# Substitutions in an antibody Fv against a Bradyrhizobium antitoxin-like protein

The target is the antitoxin Xre/MbcA/ParS-like toxin-binding domain-containing protein from Bradyrhizobium.

Target sequence: MTRNEYVRHSKEHALSLLKAGRAHEAVAWMMTNMRVSPSFRIPREIHAIGICAAAANDAAGVRAYIEGFV

Starting heavy chain (HC) and light chain (LC), each numbered sequentially: VH: QVQLVQSGAEVKKPGASVKVSCKASGYTFTDSFINWVRQAPGQGLEWMGWIYPGRGYTNYAQKVQGRVTMTADTSTSTAYMDLRSLRSDDTAVYYCARLYSSYGEISDSYMDVWGQGTTVTVSS VL: DIVMTQTPLSLSVTPGQPASISCKSSQSLVDDDGDTYLYWYLQKPGQPPQLLIYEVSNRFSGVPDRFSGSGSGTDFTLKISRVEAEDVGIYYCMQSLQPPFTFGQGTKVEIK

The predicted pose of the binder on its target:
Amino acid sequence: MTRNEYVRHSKEHALSLLKAGRAHEAVAWMMTNMRVSPSFRIPREIHAIGICAAAANDAAGVRAYIEGFV
Amino acid sequence: QVQLVQSGAEVKKPGASVKVSCKASGYTFTDSFINWVRQAPGQGLEWMGWIYPGRGYTNYAQKVQGRVTMTADTSTSTAYMDLRSLRSDDTAVYYCARLYSSYGEISDSYMDVWGQGTTVTVSS
Amino acid sequence: DIVMTQTPLSLSVTPGQPASISCKSSQSLVDDDGDTYLYWYLQKPGQPPQLLIYEVSNRFSGVPDRFSGSGSGTDFTLKISRVEAEDVGIYYCMQSLQPPFTFGQGTKVEIK
């Protein structure tokens, strides 16, 4: 699986969790899946955006966080 | 060029409030946290908190929790720090600073651009 | 809170000589991805802080190569190979691993 395919599949699953109303799980999924490879070195403040969005029940913010991964 | 320009100096009495502005230009304002950092006369730097503009997410240092409100106006690309119930030990220079970070394959994270500072003097 | 401790608190340096500043953190600054959130700032007289070194050892844009950072975990060092008059000011280490972001006490560097 290429990097781009892995990122796309991870985002698709996270978005499906979000659509099911499971925002905290969607963020946790992205955090976990963007950590599993050395090629995914993501600053902690980027993940803080997702955590804050979920805590605020900001579904649009969670979507923006997920969509920002490339 | 990325720039942060802050409002002018303020003189306040104990118990008053102050609202410092920080106008951003040269980058997408909603893409970066804005941090607020203060420095009392002859002292070091103290982080007060951050705001993520556009979404309004904030995190405040415990020492100022309950007295500070950080806001942003995306239409003017301006962040604000409102500090209430001022005490003499709030006398300091207040800075705003952008935390640059990027998504993707190679990521960097740093506070690179600082405002010029706003002197707030609290005296009775 | 993560405590950042700098030594020495003051340096008086002959122009052209090296300087070295130590910064120790009360806990590791390494995240789960292996990134280390340790930064060095210079505050020149009358100016806001300016970024010198990010993530331990990376020189920020425009920073002369006489500045270098090193270290790991909890122990970090900033070195100036040849101090110049324009290097005068207060140097701060800073961590951004987690809020609250915290700074060392500062090291004042002056020319003698």
């Amino acid at each position: 699986m290429t990097r781009n395919e892995y990122v796309r599949h991870s985002k698709e699953h996270a978005l499906s969790l979000l659509k099911a109303g499971r925002a905290h799980e969607a963020v946790a999924w992205m955090m976990t899946n963007m950590r599993v490879s050395p090629s995914f070195r993501i600053p902690r403040e980027i993940h803080a955006i997702g955590i804050c969005a979920a805590a605020a029940n900001d579904a649009a913010g969670v979507r923006a966080y997920i969509e920002g991964f490339v | 060029q990325v720039q942060l320009v802050q409002s002018g100096a303020e003189v306040k009495k104990p118990g008053a409030s102050v609202k410092v502005s920080c106008k951003a230009s040269g980058y997408t304002f909603t893409d970066s946290f804005i941090n607020w950092v203060r420095q009392a006369p002859g002292q070091g730097l103290e982080w007060m908190g951050w705001i993520y503009p556009g979404r309004g997410y904030t995190n405040y240092a415990q020492k100022v929790q309950g007295r500070v409100t950080m806001t942003a106006d995306t239409s003017t690309s301006t962040a604000y720090m409102d500090l209430r119930s001022l005490r003499s030990d709030d006398t300091a220079v207040y800075y705003c600073a952008r935390l640059y970070s990027s998504y993707g394959e190679i990521s960097d994270s740093y506070m690179d651009v600082w405002g010029q500072g706003t002197t707030v003097t609290v005296s009775s | 809170d993560i405590v950042m401790t700098q030594t020495p608190l003051s340096l008086s340096v002959t122009p052209g000589q090296p300087a070295s500043i130590s910064c120790k953190s009360s806990q590791s600054l390494v995240d789960d991805d292996g990134d280390t959130y340790l930064y060095w700032y210079l505050q020149k007289p009358g100016q806001p802080p300016q970024l010198l070194i990010y993530e331990v050892s990376n020189r920020f844009s425009g920073v002369p190569d006489r500045f270098s950072g090193s270290g790991s975990g909890t122990d970090f060092t900033l070195k100036i190979s040849r101090v110049e008059a324009e290097d005068v000011g207060i140097y701060y280490c800073m961590q951004s691993l987690q809020p609250p972001f915290t700074f060392g006490q500062g090291t004042k560097v002056e020319i003698k």

All structures and outcomes come from computation, not from experiment.

## Trial 1: HC Y57T and D108Y

HC Y57T removes a ring that rests on target I49, C52 and A53 and hydrogen-bonds to D58, while HC D108Y replaces a residue that grazes target P43. With both in place, the binder is predicted to bind far more loosely than the starting design, which remains the current lead. No reliable pose emerges. Threonine is probably too short to stand in for tyrosine, though either substitution could be responsible.

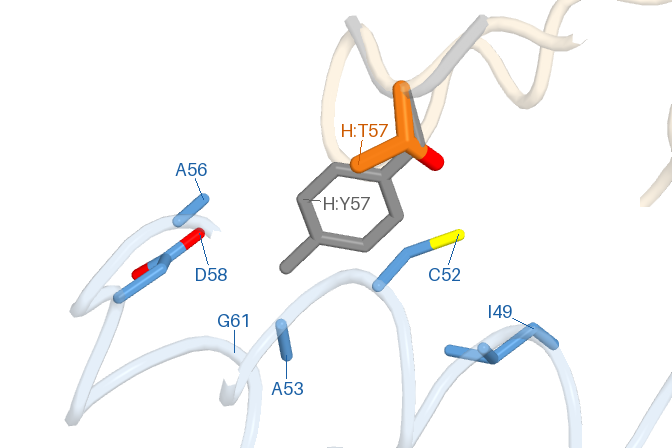
HC Y57T overlaid on the earlier pose, with the old side chain gray, the new one orange and target residues, including I49, C52, A53 and D58, blue. These views use one predicted model apiece and draw its polar contacts as dashes; the text goes by what most predictions agree on, which may be fewer bonds.

## Trial 2: HC Y52M, L99N and S101R; LC D31I

HC Y52 touches target I49, HC L99 touches E45, and LC D31 touches R44. HC S101 lies against target P43, E45 and I46, hydrogen-bonding to E45. Replacing all four greatly weakens predicted binding, and the set is dropped. The variant cannot be placed with confidence, perhaps because arginine crowds the serine's site.

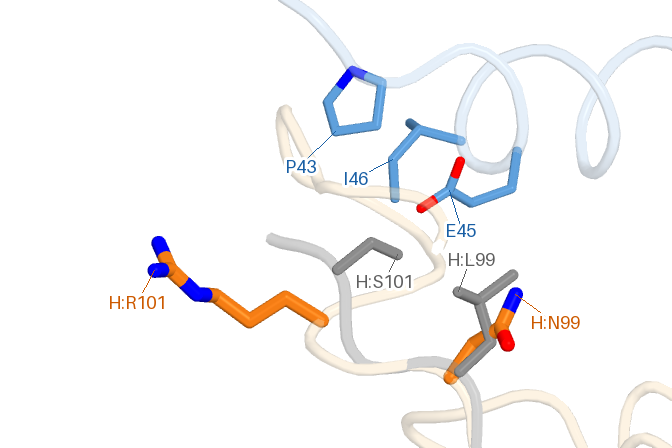
HC S101R and L99N overlaid on the earlier pose, beside target P43, E45 and I46.

## Trial 3: HC L99R and Y103V

HC L99R adds a charge where leucine meets target E45, and HC Y103V removes a ring from target I46 and F69. The model gives severely impaired binding, so the current lead stands. No dependable structure results. Arginine could in principle pair with E45, but its bulk or the lost aromatic surface may outweigh that attraction.

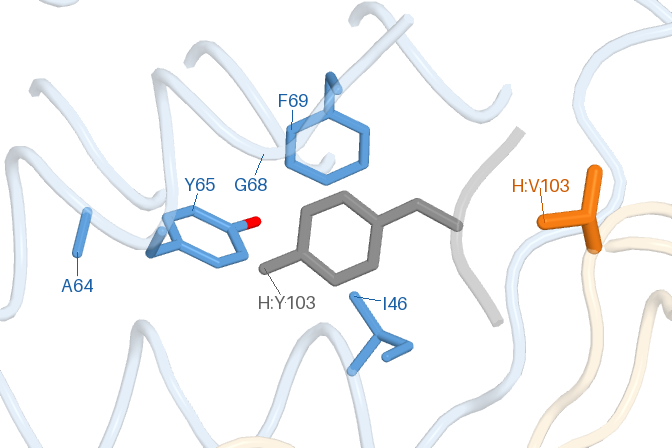
HC Y103V overlaid on the earlier pose, near target I46, G68 and F69.

## Trial 4: HC F33L, R55Q and S109V; LC Y37G

HC F33 covers target E45 and I49, and HC R55 forms a salt bridge with D58. HC S109 hydrogen-bonds to target E45, and LC Y37 to the backbone of R44. With all four replaced, predicted recognition is much poorer, and none is kept. The binding mode is uncertain, plausibly because several polar anchors are removed together.

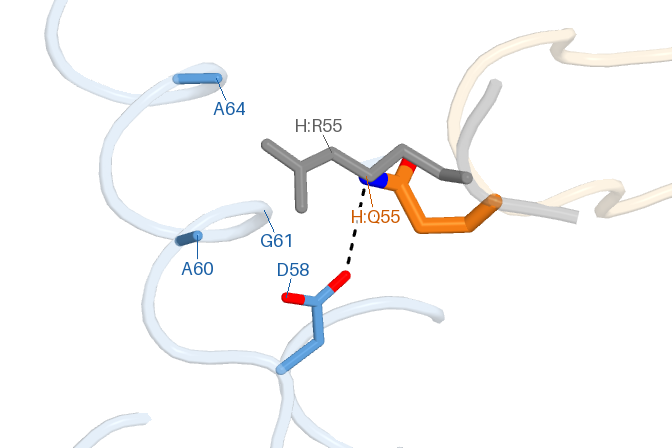
HC R55Q with target D58, A60, G61 and A64.

## Trial 5: LC D35N

LC D35N neutralizes an aspartate that forms a salt bridge with target R41. Once it is made, the binder is predicted to bind more tightly, and this variant becomes the current lead. The asparagine hydrogen-bonds to R41 instead. An amide can both donate and accept hydrogen bonds and sheds water more easily than a carboxylate, which may explain the gain.

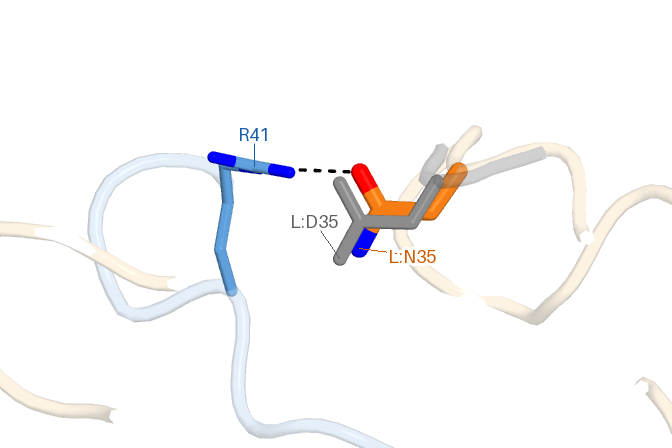
LC D35N beside target R41.

## Trial 6: HC R55H and Y103A

HC R55 pairs with target D58 and lies along A60 and G61. HC Y103 now contacts target I42, P43, I46, G68 and F69 and hydrogen-bonds to the G68 backbone. Changing them to histidine and alanine sharply weakens predicted binding, and both are discarded. No clear pose is found. Histidine probably lacks arginine's reach and steady charge, and alanine cannot cover the nonpolar patch.

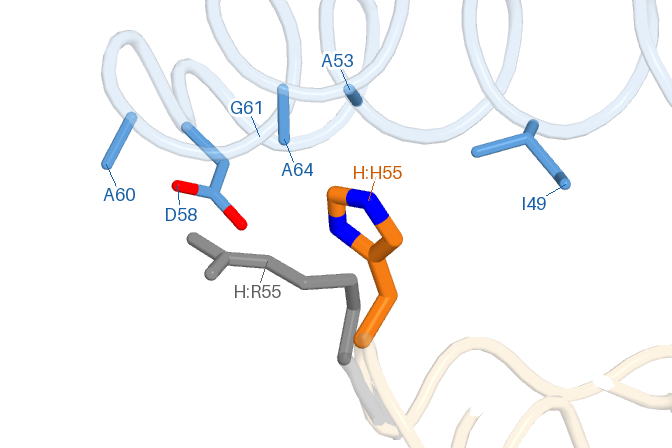
HC R55H overlaid on the earlier pose, near target D58, A60 and G61.

## Trial 7: HC Y103Q; LC Y37W

HC Y103Q puts a flexible amide on that same patch around target I46 and F69. LC Y37W enlarges a residue that leans on target R44 and hydrogen-bonds to its backbone. The model reports greatly impaired binding, leaving the current lead in place. The new contacts are unresolved, but both tyrosines may depend on combining a ring with a well-placed hydroxyl.

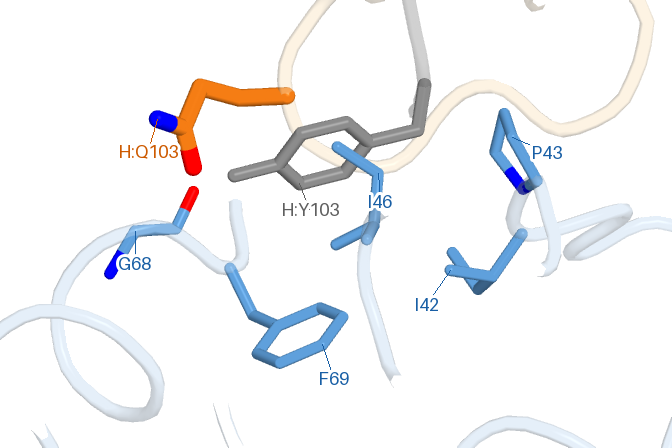
HC Y103Q overlaid on the earlier pose, among target I42, P43, I46, G68 and F69.

## Trial 8: HC F33G, Y52L and G104S; LC Y37E

HC F33 and Y52 both meet target I49, HC G104 skims R3, S39, F40 and V70, and LC Y37 holds R44. In the substituted variant, modelled recognition is far poorer, and the set is not carried forward. It has no trustworthy pose. Losing three aromatic rings probably strips away too much packing, though their shares cannot be separated.

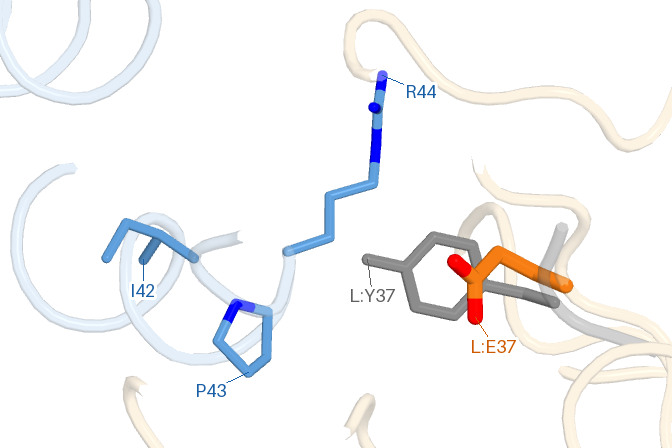
LC Y37E overlaid on the earlier pose, beside target I42, P43 and R44.

## Trial 9: HC S101A and D108E

HC S101A removes the hydroxyl from a serine that touches target E45 and I46 and hydrogen-bonds to E45. HC D108E lengthens a residue at the fringe of target P43. With this pair, the binder is expected to bind more tightly, and the variant becomes the current lead. HC A101 keeps only the I46 contact, while HC E108 stays peripheral. A methyl group may suit the neighboring isoleucine better than a hydroxyl does, but neither substitution is tested alone.

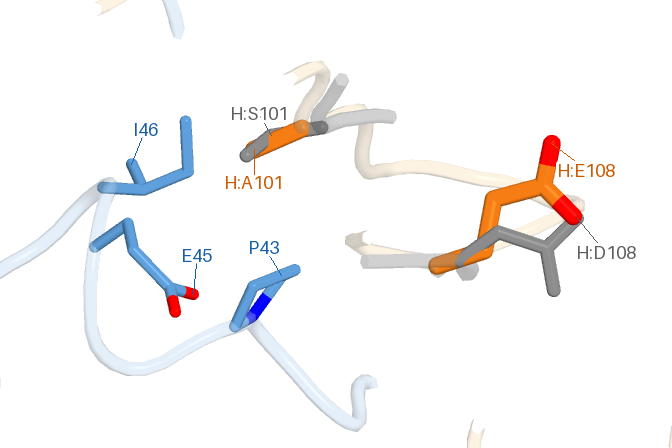
HC S101A and D108E with target P43, E45 and I46.

## Trial 10: HC Y57F

HC Y57F deletes only the hydroxyl of a tyrosine that sits on target C52 and A53 and hydrogen-bonds to D58. The substitution greatly weakens predicted binding, so tyrosine stays. Phenylalanine preserves both packing contacts but loses the hydrogen bond. The bond to D58 therefore appears important, which also fits the result with threonine in trial 1.

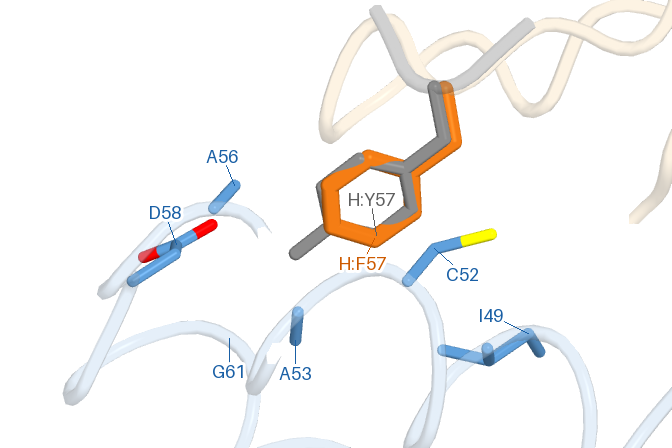
HC Y57F near target I49, C52, A53 and D58.

## Trial 11: HC Y57Q and S107R; LC D33R and L97V

HC Y57 hydrogen-bonds to target D58, and HC S107 to the backbone of F40 and R41. LC D33 forms a salt bridge with target R35, and the LC L97 backbone bonds to R44. For the four substitutions, the model gives heavily impaired binding, and the current lead is retained. No pose is convincing. Likely contributors are the lost tyrosine and repulsion between LC R33 and target R35.

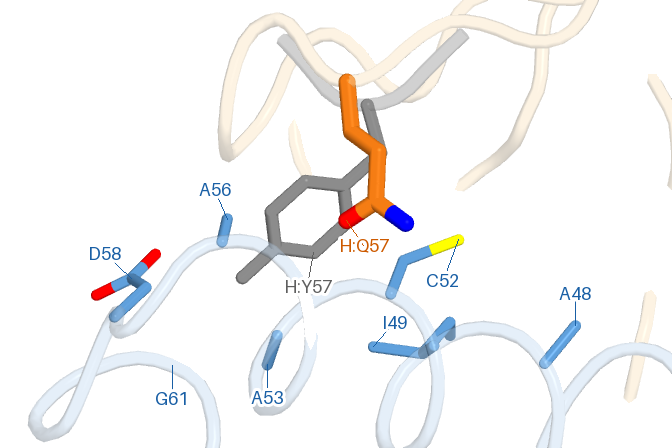
HC Y57Q overlaid on the earlier pose, near target C52, A53 and D58.

## Trial 12: HC S32A, G54A and I106N; LC F101Y

None of the four replaced residues makes a lasting contact with the target. In this variant, predicted recognition is better, and all four substitutions enter the current lead. LC Y101 gains a hydrogen bond to target E45, while HC S107 loses its bond to the target F40 backbone. The other new residues still make no steady contact. The added hydroxyl is a plausible cause, but the HC substitutions could also help by shaping their loops.

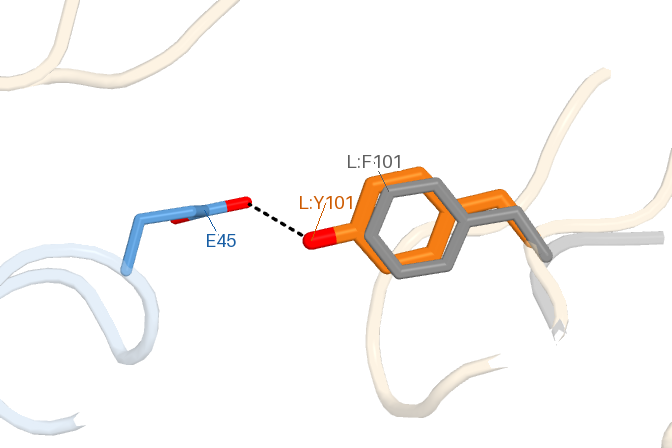
LC F101Y beside target E45.

## Trial 13: LC L97I

LC L97I alters a leucine whose side chain rests on target R44 and whose backbone hydrogen-bonds to it. With isoleucine, the binder is predicted to bind about as before, so the current lead keeps leucine. The packing disappears but the backbone bond survives, suggesting that this side-chain contact adds little.

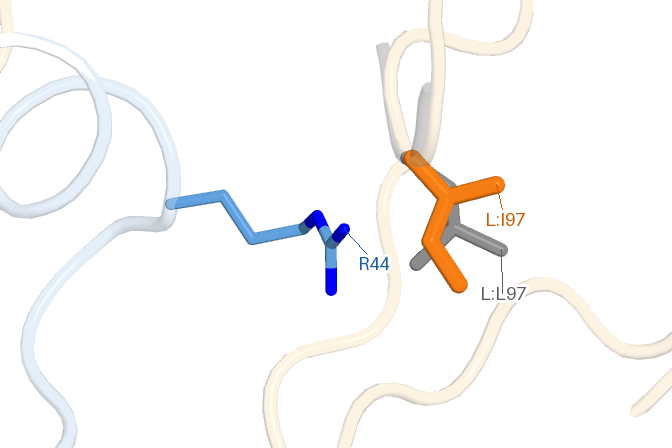
LC L97I beside target R44.

## Trial 14: HC E105Y; LC D31E, D33Q and L97D

HC E105 touches target R3, LC D31 and L97 contact R44, and LC D33 pairs with R35. Replacing the four leaves predicted binding essentially unchanged, and they are not adopted.

HC Y105 reaches target S39 as well as R3, while LC E31 only brushes R44. LC Q33 still touches target R35 but trades the salt bridge for hydrogen bonds to the M34 and F40 backbone, and LC D32 takes over the bridge. LC D97 keeps the backbone bond and adds a salt bridge to target R44. Gains and losses seem to cancel in this adaptable polar region.

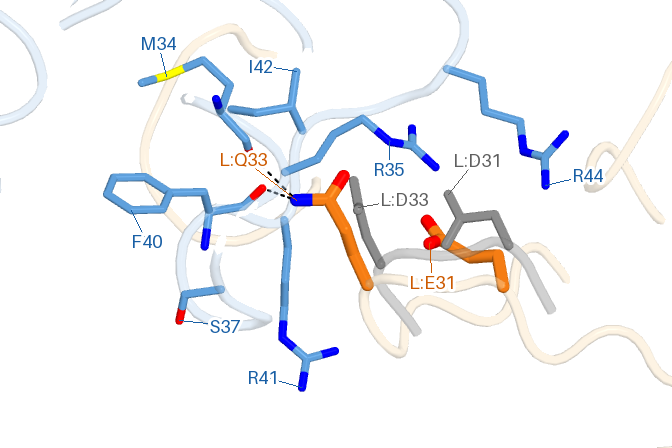
LC D33Q and D31E near target M34, R35, F40 and R44.

## Trial 15: HC F33V and W50Y

HC F33V shrinks a residue lying on target E45 and I49, and HC W50Y shrinks one lying on A48. The model shows strongly impaired binding, and the pair is dropped. Neither new side chain keeps a steady contact. At least one of the large rings is probably needed to reach this target helix.

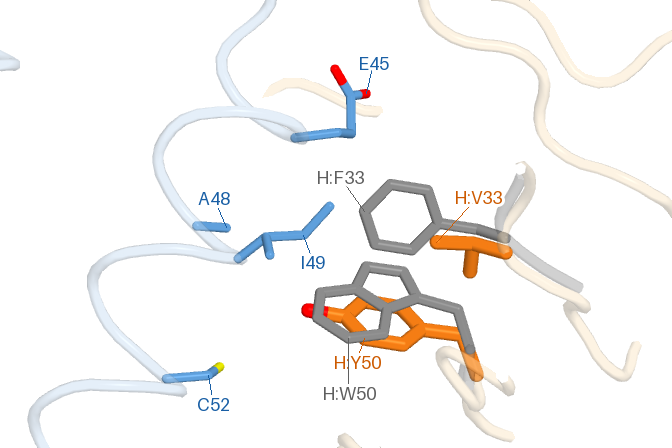
HC F33V and W50Y with target E45, A48, I49 and C52.

## Trial 16: HC S102T; LC L97K

HC S102T adds a methyl group to a residue that grazes target P43 and I46, and LC L97K puts a positive charge where leucine meets target R44. Predicted recognition is about the same, and the current lead is unchanged. HC T102 remains marginal, while LC K97 retains only the backbone bond. Tolerance of isoleucine, aspartate and lysine suggests that the backbone matters most here. Valine appears only alongside other substitutions in trial 11, so its part in that loss is unknown.

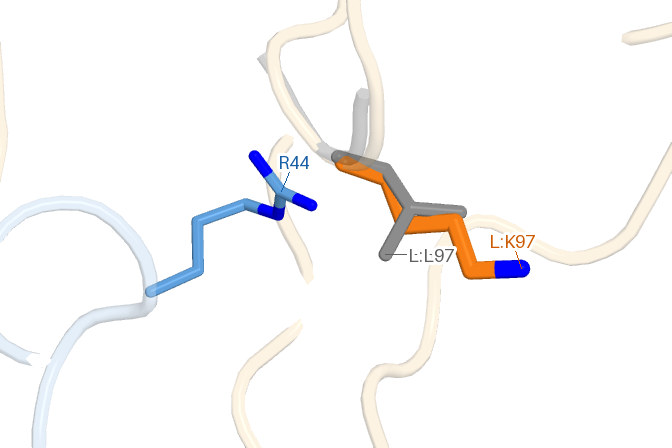
LC L97K beside target R44.

## Trial 17: HC R55H, Y57V, L99I and Y103F

HC R55 and Y57 both engage target D58, HC L99 touches E45, and HC Y103 covers I46, G68 and F69. Once all four are replaced, the binder is predicted to bind far more loosely, and the current lead stands. The model settles on no reliable pose. Removing both partners of D58 is a likely cause, consistent with trial 10.

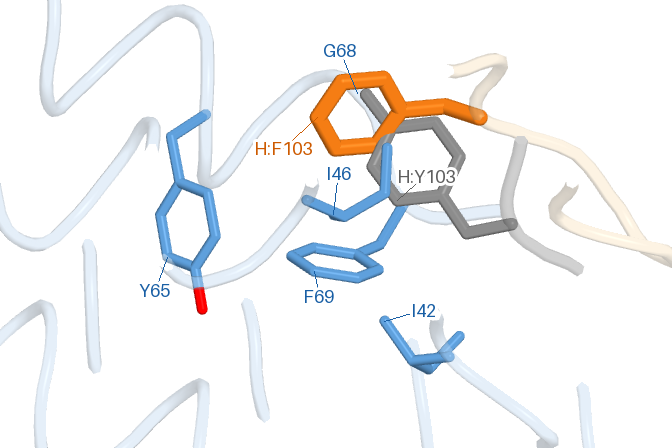
HC Y103F near target I46, G68 and F69.

## The final design

The best design is the lead from trial 12, which is predicted to bind far better than the start. It carries HC S32A, G54A, S101A, I106N and D108E, together with LC D35N and F101Y.

Final sequences: VH: QVQLVQSGAEVKKPGASVKVSCKASGYTFTDAFINWVRQAPGQGLEWMGWIYPARGYTNYAQKVQGRVTMTADTSTSTAYMDLRSLRSDDTAVYYCARLYASYGENSESYMDVWGQGTTVTVSS VL: DIVMTQTPLSLSVTPGQPASISCKSSQSLVDDDGNTYLYWYLQKPGQPPQLLIYEVSNRFSGVPDRFSGSGSGTDFTLKISRVEAEDVGIYYCMQSLQPPYTFGQGTKVEIK

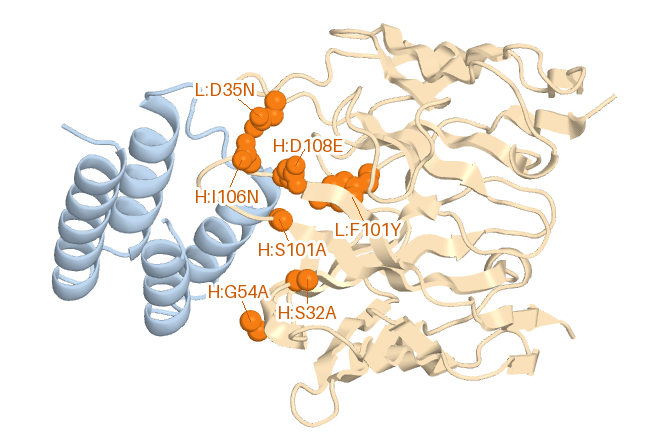
The whole final complex, with the target pale blue, the binder pale orange and the side chains that differ from the start as orange spheres.

## What the predictions favor

The predictions favor aromatic side chains against the target's helices: HC F33, W50 and Y52 over target A48 and I49, and HC Y103 over I46 and F69, although this evidence comes from combined substitutions. The clearest single requirement is tyrosine at HC 57, whose hydroxyl joins HC R55 in holding target D58.

Around target E45, the favored arrangement has hydroxyl donors at HC S109 and LC Y101, leucine at HC 99 and a small residue at HC 101. Near target R41, neutral asparagine at LC 35 is preferred to aspartate, and LC Y37 holds the target R44 backbone. LC 97 accepts varied side chains, and LC 31 and 33 appear to tolerate similar polar ones.

The predictions argue against shrinking the contacting rings or removing the partners of target D58. Less certainly, they also disfavor arginine at HC 99, HC 101, HC 107 or LC 33. The modelled gains come from mostly modest changes that leave the aromatic contacts intact.